# Mutations in a nanobody against a putative pterin-4-alpha-carbinolamine dehydratase

A histidine just beyond an alanine-rich helix is the most distinctive residue of the site studied on this target, a putative pterin-4-alpha-carbinolamine dehydratase from Pseudomonadota. Every structure and binding effect described here was predicted by computation, and none was measured.

Target sequence: MIHKLTSEERATQIAALHGWQAATGRDAIQRQFKFADFNEAFGFMTRVAIKAQEMDHHPEWFNVYDKVEITLSTHEANGVTERDIRLAAFIDSITA

Starting nanobody: QVQLQESGGGVVGPGGSLRLACAFSGRIDSSYNIAWFRQTPGEERDFVAAISLKGGITSYGDFVEGRFTITRDNAKNTVNLQMNFLKPEDTADYYCAALRIKSVYLVEVYWGQGTQVTVSS

In silico complex, binder last:
């Protein structure tokens, strides 16, 4: 059921997204964000969290003050799937 | 209806620079990204760089390592790829593409014809 994207499919999806890139050394996509302050960073993370729970698909992420780093991959597929792209596209829709 | 034309390819020595240009026309609006891919014979296309036409958000492939810069000129409907510190492994056909996610499972893609970059030793 869960299909891992081929390298070409992943490259095409990354090119169609905003600011995402292949993570070094693993089949994952990653994007870094910087906000005006912690309130904006945490508010952004809250919106992502609500969507992630709706999808039952959660990011790997890190936050320090006004910075957020998000990594998306599907553990059961050992790589990037359409679920990761769907969450990435949602994140694009609520940023910049 | 959508057309993309690459230019600026050529032959340079290691450490040299080239500037590729992608001129696009037709119904490409701000919902698209413009990207560069490259390909060597018998291999899959590799992602080089992309820029969103709205907001100018950029992304780069791993192998770029800060050597390339993608920029846009919306007034001229062009996107440029400045390539510095070129290496022999950068030798490939470079393709411009216009891309838009239509749904989770479908990316609309339009490809240019390609321009050859050769980095000779």
């Amino acid at each position: 059921m869960i299909h891992k994207l081929t390298s070409e499919e992943r490259a095409t999806q990354i090119a169609a997204l905003h600011g995402w890139q292949a993570a070094t050394g693993r089949d994952a996509i990653q994007r870094q964000f910087k906000f005006a302050d912690f309130n904006e960073a945490f508010g952004f993370m809250t919106r992502v969290a609500i969507k992630a729970q709706e999808m039952d698909h959660h990011p790997e992420w890190f936050n320090v003050y006004d910075k957020v780093e998000i990594t998306l991959s599907t553990h059961e597929a050992n790589g990037v799937t359409e679920r990761d792209i769907r969450l990435a596209a949602f994140i694009d829709s609520i940023t910049a | 209806q959508v057309q993309l034309q690459e230019s600026g390819g050529g032959v340079v020595g290691p450490g040299g620079s080239l500037r590729l240009a992608c001129a696009f026309s037709g119904r490409i609006d701000s919902s698209y990204n413009i990207a560069w891919f490259r390909q060597t014979p018998g291999e899959e296309r590799d992602f080089v760089a992309a820029i969103s036409l709205k907001g100018g958000i950029t992304s780069y492939g791993d192998f770029v390592e800060g050597r390339f810069t993608i920029t846009r000129d919306n007034a001229k409907n062009t996107v440029n790829l400045q390539m510095n510190f070129l290496k022999p492994e950068d030798t490939a056909d470079y393709y411009c593409a216009a891309l838009r996610i239509k749904s989770v499972y479908l990316v609309e893609v339009y490809w240019g014809q390609g321009t050859q970059v050769t980095v000779s030793s």

Numbering runs sequentially along each chain and follows no antibody scheme. In the starting model, the nanobody's three binding loops (CDR1 to CDR3) and framework surrounded target residues Ala11 to Gly19, with CDR3 also reaching a second helix at Glu82 and Arg86. Each mutant was made from the best design so far and compared with it.

1. Valine in place of Asn33, with phenylalanine in place of Tyr105, gave a large predicted loss. Asn33 in CDR1 had hydrogen-bonded to the target's His18 and to its backbone at Ala15, Ala16 and Leu17, while Tyr105 in CDR3 had rested against target Glu82. Valine's side chain cannot form hydrogen bonds, a plausible cause, but the mutant had no reliable pose and the two effects could not be separated.

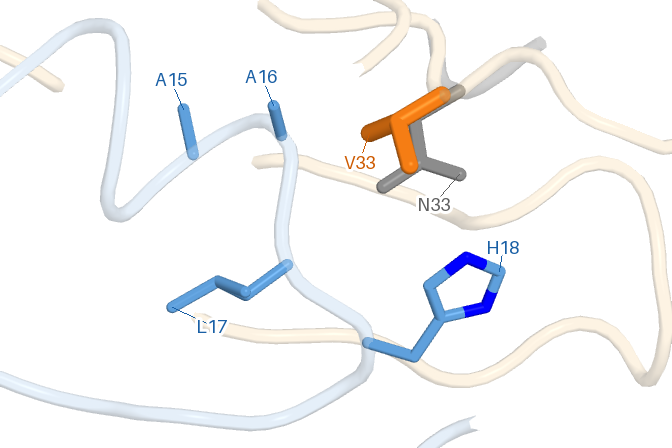
Valine in place of Asn33 near target Ala15 to His18, with the old side chain gray, the new one orange and target residues blue. In every panel, a dashed line is a polar contact in that particular model; only those that persist from model to model count as bonds in the text.

2. Leucine in place of Lys102 left predicted binding essentially unchanged. Neither side chain at this CDR3 position touched the target consistently, so the added hydrophobic surface apparently had no partner. Lysine was retained.

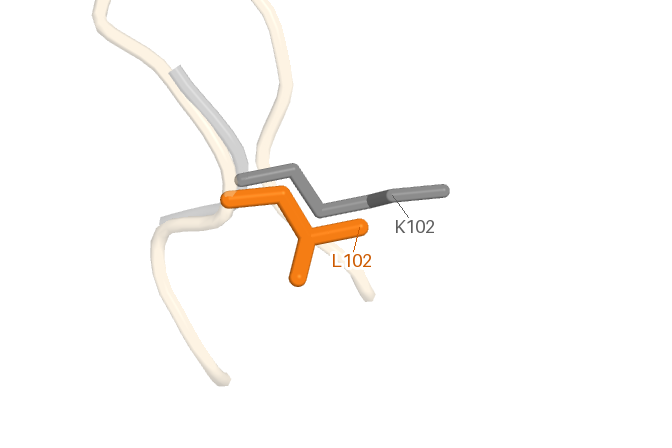
Leucine in place of Lys102, with no target residue near enough to draw.

3. Proline in place of Ala35 and threonine in place of Ser59 were together strongly disfavored by the calculation. Ala35 in CDR1 had only grazed target Ala15, and Ser59 in CDR2 had lain against target Gly19. No dependable pose emerged. Proline restricts the backbone and removes its amide hydrogen, so it may have disturbed the nanobody's fold.

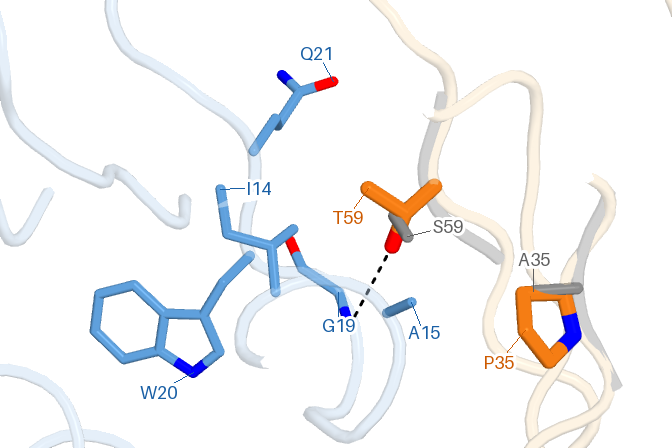
Threonine in place of Ser59 and proline in place of Ala35, with target Ile14, Ala15 and Gly19 to Gln21.

4. With glutamine in place of Ser52 and phenylalanine in place of Tyr105, the predicted loss was large, and the nanobody could not be placed with confidence. Ser52 in CDR2 had sat against target His18, where a longer side chain might not fit. Removing the hydroxyl of Tyr105, beside target Glu82, could also have contributed.

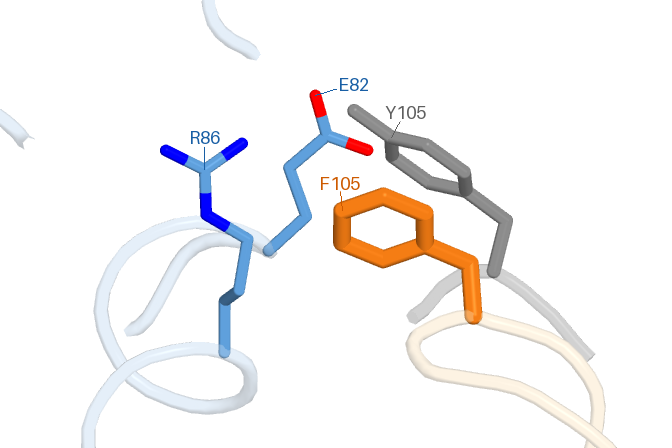
Phenylalanine in place of Tyr105, with target Glu82 and Arg86.

5. Proline in place of Ala35, paired with tryptophan in place of Tyr105, produced a large predicted loss and no settled pose. The proline was shared with mutant 3, which made it a suspect, although a bulkier ring beside target Glu82 was another possible cause.

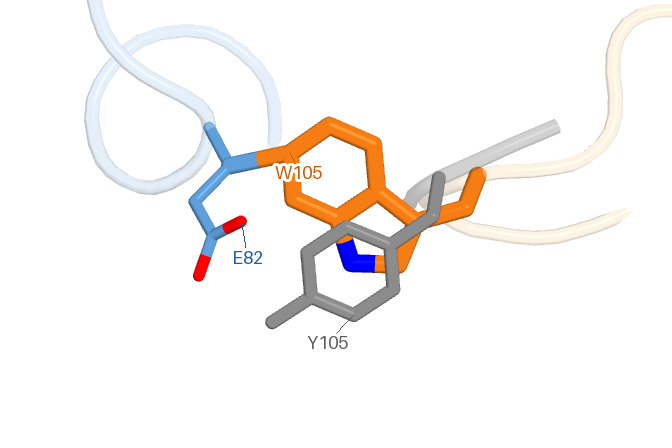
Tryptophan in place of Tyr105, with target Glu82.

6. Asparagine in place of Leu99 was heavily disfavored by the calculation. This CDR3 leucine had covered target Ala15 and Ala16, whose methyl groups offer an amide no hydrogen-bonding partner. The mutant's pose was uncertain, but the result suggested that this patch needed a nonpolar cover.

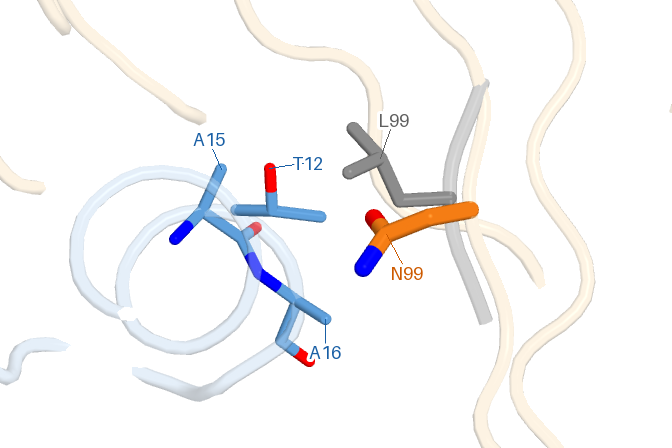
Asparagine in place of Leu99, laid onto the earlier design's pose, with target Thr12, Ala15 and Ala16.

7. Histidine in place of Ser59 and valine in place of Ile101 brought a predicted loss. Histidine kept the contact with target Gly19, but the shorter valine in CDR3 touched only target Ala16 and no longer reached Leu17. Framework Phe47 also lost target Ile14, while Val107 gained target Gln13. Thinner hydrophobic packing may have been responsible.

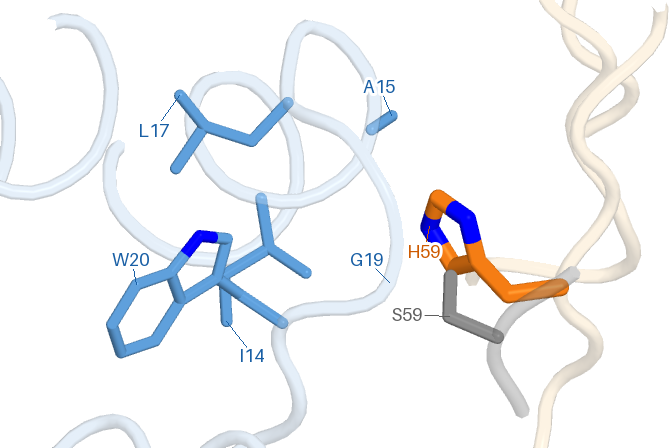
Histidine in place of Ser59, with target Ile14, Ala15, Leu17, Gly19 and Trp20.

8. Serine in place of Ala35, with isoleucine in place of Val109, made no appreciable difference in the calculation. Serine, like alanine, merely brushed target Ala15. Isoleucine in CDR3 turned a marginal contact with target Thr12 into packing, without evident benefit. Neither mutation was kept.

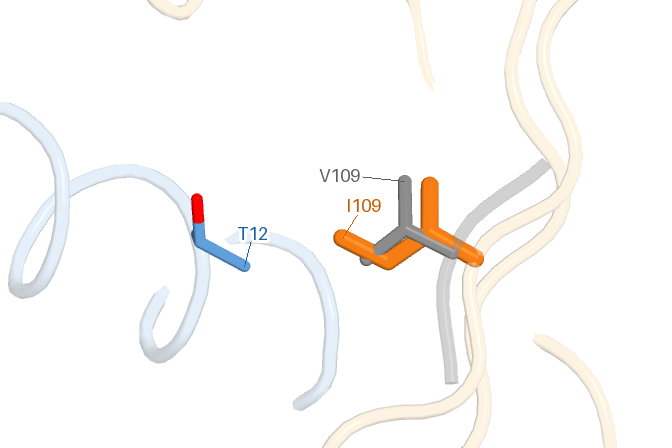
Isoleucine in place of Val109, with target Thr12.

9. Tyrosine in place of Asn33 caused a large predicted loss on its own, and no trustworthy pose was found. The ring was probably too bulky for the end of the target helix and could not reproduce the amide's hydrogen bonds to the backbone of Ala15 to Leu17.

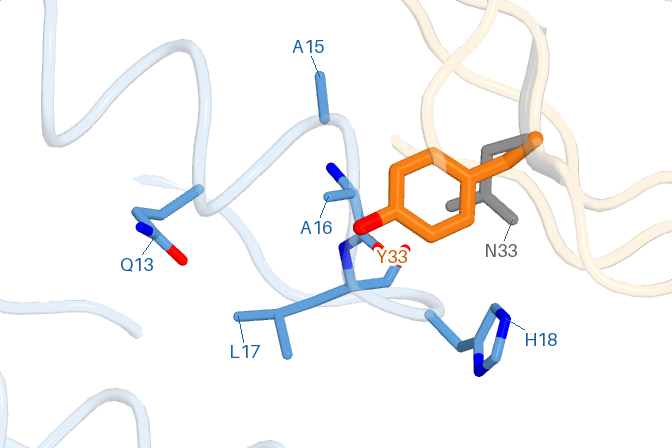
Tyrosine in place of Asn33, laid onto the earlier design's pose, with target Gln13 and Ala15 to His18.

10. Leucine in place of Ile57 and leucine in place of Tyr105 gave a predicted gain. Position 57 in CDR2 stayed against target His18. Whereas Tyr105 had touched only Glu82, Leu105 packed against target Leu5, Gln13, Glu82 and Ile85, and its backbone hydrogen-bonded to Gln13. The backbones of Thr58 and Tyr60 gained hydrogen bonds to target Gln21, although Phe37 and Phe47 lost target Ala11 and Ser59 lost target Gly19. A branched aliphatic side chain may have fitted better between the two helices, but neither mutation was tested alone. This became the best design so far.

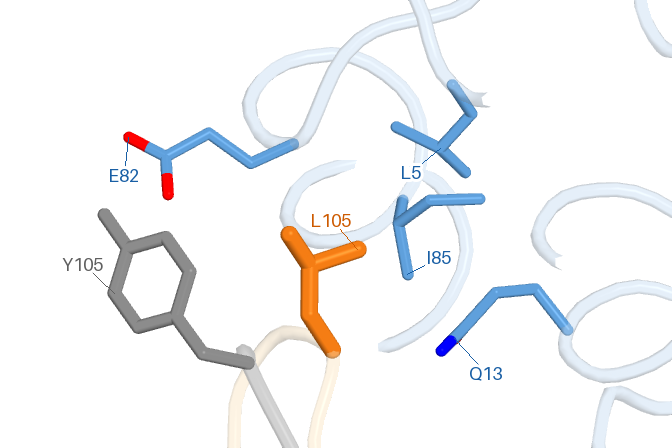
Leucine in place of Tyr105, with target Leu5, Gln13, Glu82 and Ile85.

11. Histidine in place of Val104, with asparagine in place of Leu105, was disfavored by the calculation. Val104 had packed against target Glu82 and Arg86, whereas histidine found no stable contact. Asn105 hydrogen-bonded to target Glu82, touched Arg86 and kept both Ile85 and the backbone bond to Gln13, but it lost Leu5. The new polar contacts apparently did not repay the lost nonpolar packing.

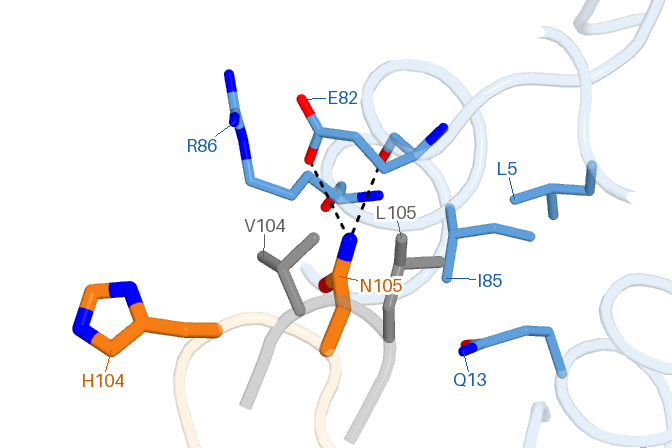
Asparagine in place of Leu105 and histidine in place of Val104, with target Leu5, Gln13, Glu82, Ile85 and Arg86.

12. Glycine in place of Thr58 and valine in place of Leu99 led to a predicted loss. Valine still covered target Ala15 and Ala16, but position 58 in CDR2 lost its backbone bond to target Gln21, perhaps because glycine loosened the strand. Leu105 also lost target Leu5 and Gln13, while the framework gained packing on target Ala11 and Thr12.

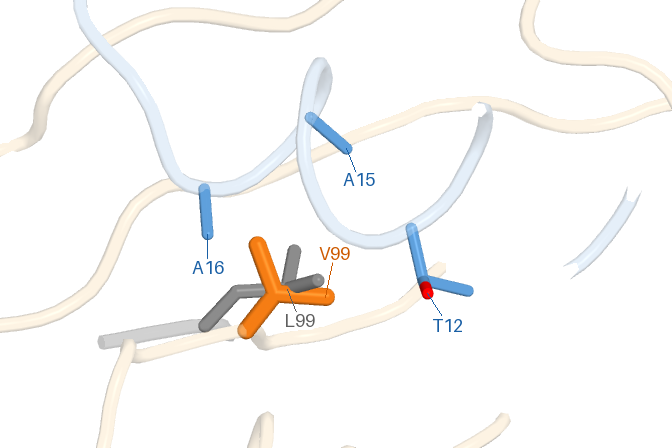
Valine in place of Leu99, with target Thr12, Ala15 and Ala16.

13. Arginine in place of Ile101 was favored by the calculation. Isoleucine had only packed against target Ala16 and Leu17. Arginine kept the Leu17 contact and hydrogen-bonded to both the side chain and the backbone of target Gln13, although Leu105 stopped packing on that residue. Its long aliphatic stem and polar tip seemed to suit this mixed surface, and the mutation was carried forward.

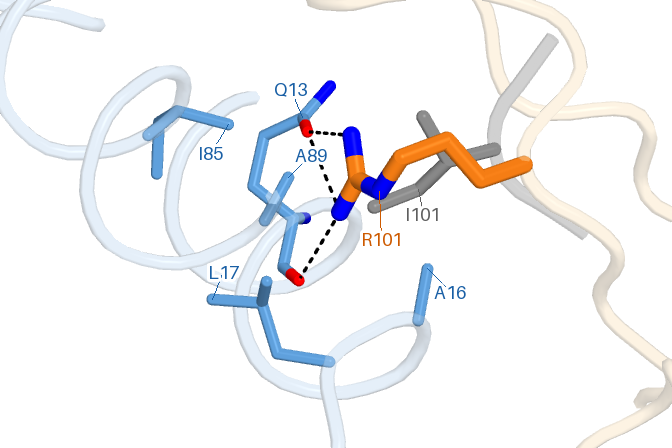
Arginine in place of Ile101, with target Gln13, Ala16, Leu17, Ile85 and Ala89.

14. For isoleucine in place of Asn33 together with isoleucine in place of Ala50, the calculation returned a large loss. Ile33 made only glancing contact with target Ala15 and Ala16, and the hydrogen bonds to the target backbone were gone. Ile50 in CDR2 still touched target Ala15, but Phe37 lost that residue and Phe47 lost target Ile14, possibly through crowding. Added CDR3 packing on target Thr12, Ala16 and Arg86 did not compensate.

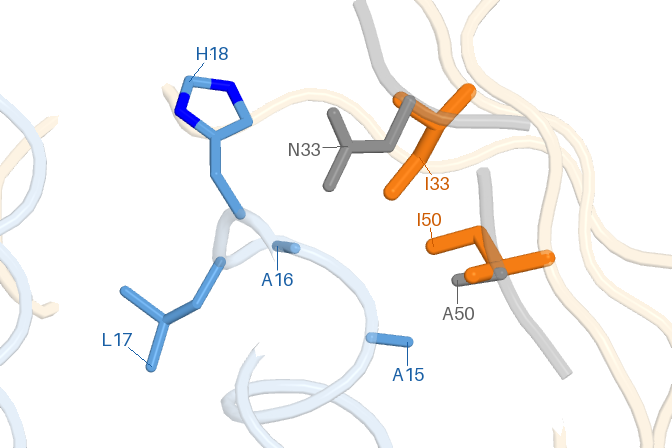
Isoleucine in place of both Asn33 and Ala50, with target Ala15 to His18.

15. Isoleucine in place of Val107 was neutral in the calculation. The larger CDR3 side chain kept target Thr12 and Ala16 and also reached Gln13, but that contact evidently added little. Valine remained in the best design so far.

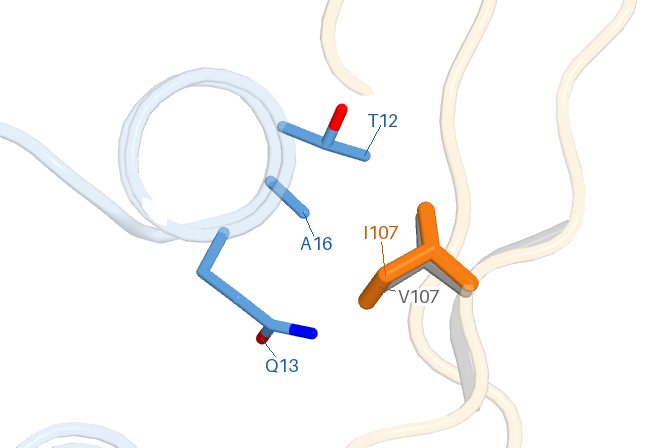
Isoleucine in place of Val107, with target Thr12, Gln13 and Ala16.

16. Isoleucine in place of Leu57, with valine in place of Leu99, left the prediction about level. The two positions still packed on target His18 and on Ala15 and Ala16, respectively. Elsewhere, Asn33 lost its bond to target Ala16, Thr58 its bond to Gln21 and Ala50 its contact with Ala15, at no clear cost. This tolerance hinted that Leu105 had mattered more in mutant 10, and Gly58 in mutant 12. Both leucines were retained.

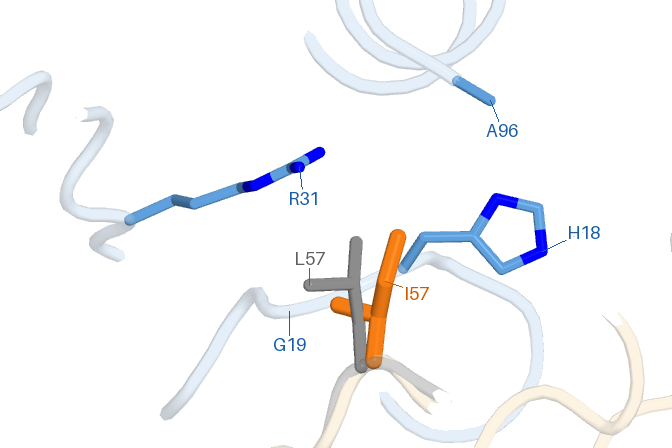
Isoleucine in place of Leu57, with target His18, Gly19, Arg31 and Ala96.

17. Threonine in place of Ser52 and isoleucine in place of Val107 yielded a predicted gain. Threonine packed on target His18 as serine had, and Ile107 again added target Gln13. Because Ile107 alone had been neutral, the gain pointed to Thr52, by itself or in combination. Its extra methyl group may have fitted the histidine more snugly, though the contacts did not show why it helped. Both mutations were kept.

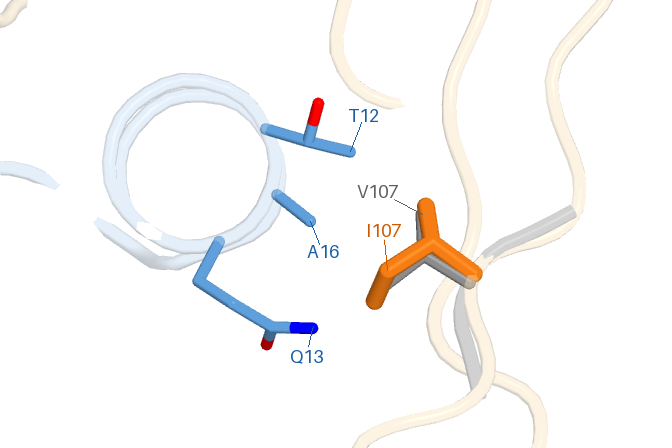
Isoleucine in place of Val107, with target Thr12, Gln13 and Ala16.

18. Aspartate in place of Asn33 resulted in a large predicted loss. Despite its similar shape, aspartate only skimmed target Ala15, Ala16 and His18 and made none of the backbone bonds. A carboxylate cannot donate hydrogen bonds and was probably repelled by the carbonyl oxygens at the helix end. Thr58 and Tyr60 also lost target Gln21, and Leu99 lost Ala16, while the framework gained contacts with target Glu8 and Thr12.

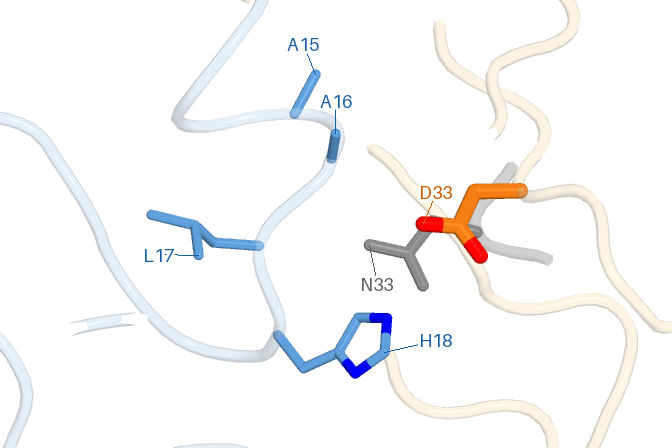
Aspartate in place of Asn33, with target Ala15 to His18.

Mutant 17 was the best design overall, with a confidently modelled interface and a large predicted gain over the start. It carried Thr52, Leu57, Arg101, Leu105 and Ile107.

Final nanobody: QVQLQESGGGVVGPGGSLRLACAFSGRIDSSYNIAWFRQTPGEERDFVAAITLKGGLTSYGDFVEGRFTITRDNAKNTVNLQMNFLKPEDTADYYCAALRRKSVLLIEVYWGQGTQVTVSS

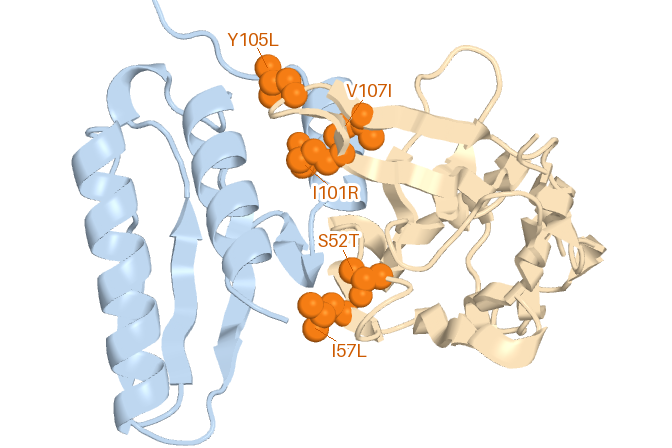
The final complex, with the target pale blue, the nanobody pale orange and side chains that differ from the start as orange spheres.

The predictions favored, above all, a compact hydrogen-bond donor facing the target backbone at Ala15 to Leu17. Asn33 filled this role, and every mutant that replaced it showed a large predicted loss. The target's helical face from Ala11 to Ala16 was best covered by nonpolar side chains: Phe37, Phe47, Ala50, leucine or valine at 99, and isoleucine or valine at 107.

Toward target Gln13 and Leu17, the calculation preferred the long, hydrogen-bonding Arg101. The favored designs set aliphatic Val104 and Leu105 against the second helix, placed small Thr52 and aliphatic Leu57 beside target His18, and bonded the backbones of Thr58 and Tyr60 to target Gln21.

The clearest changes to avoid were an acidic or bulky residue at 33 and a polar one at 99. Proline at 35, glutamine at 52, glycine at 58, isoleucine at 50 and polar residues at 104 and 105 were also disfavored, but were tested only alongside another mutation.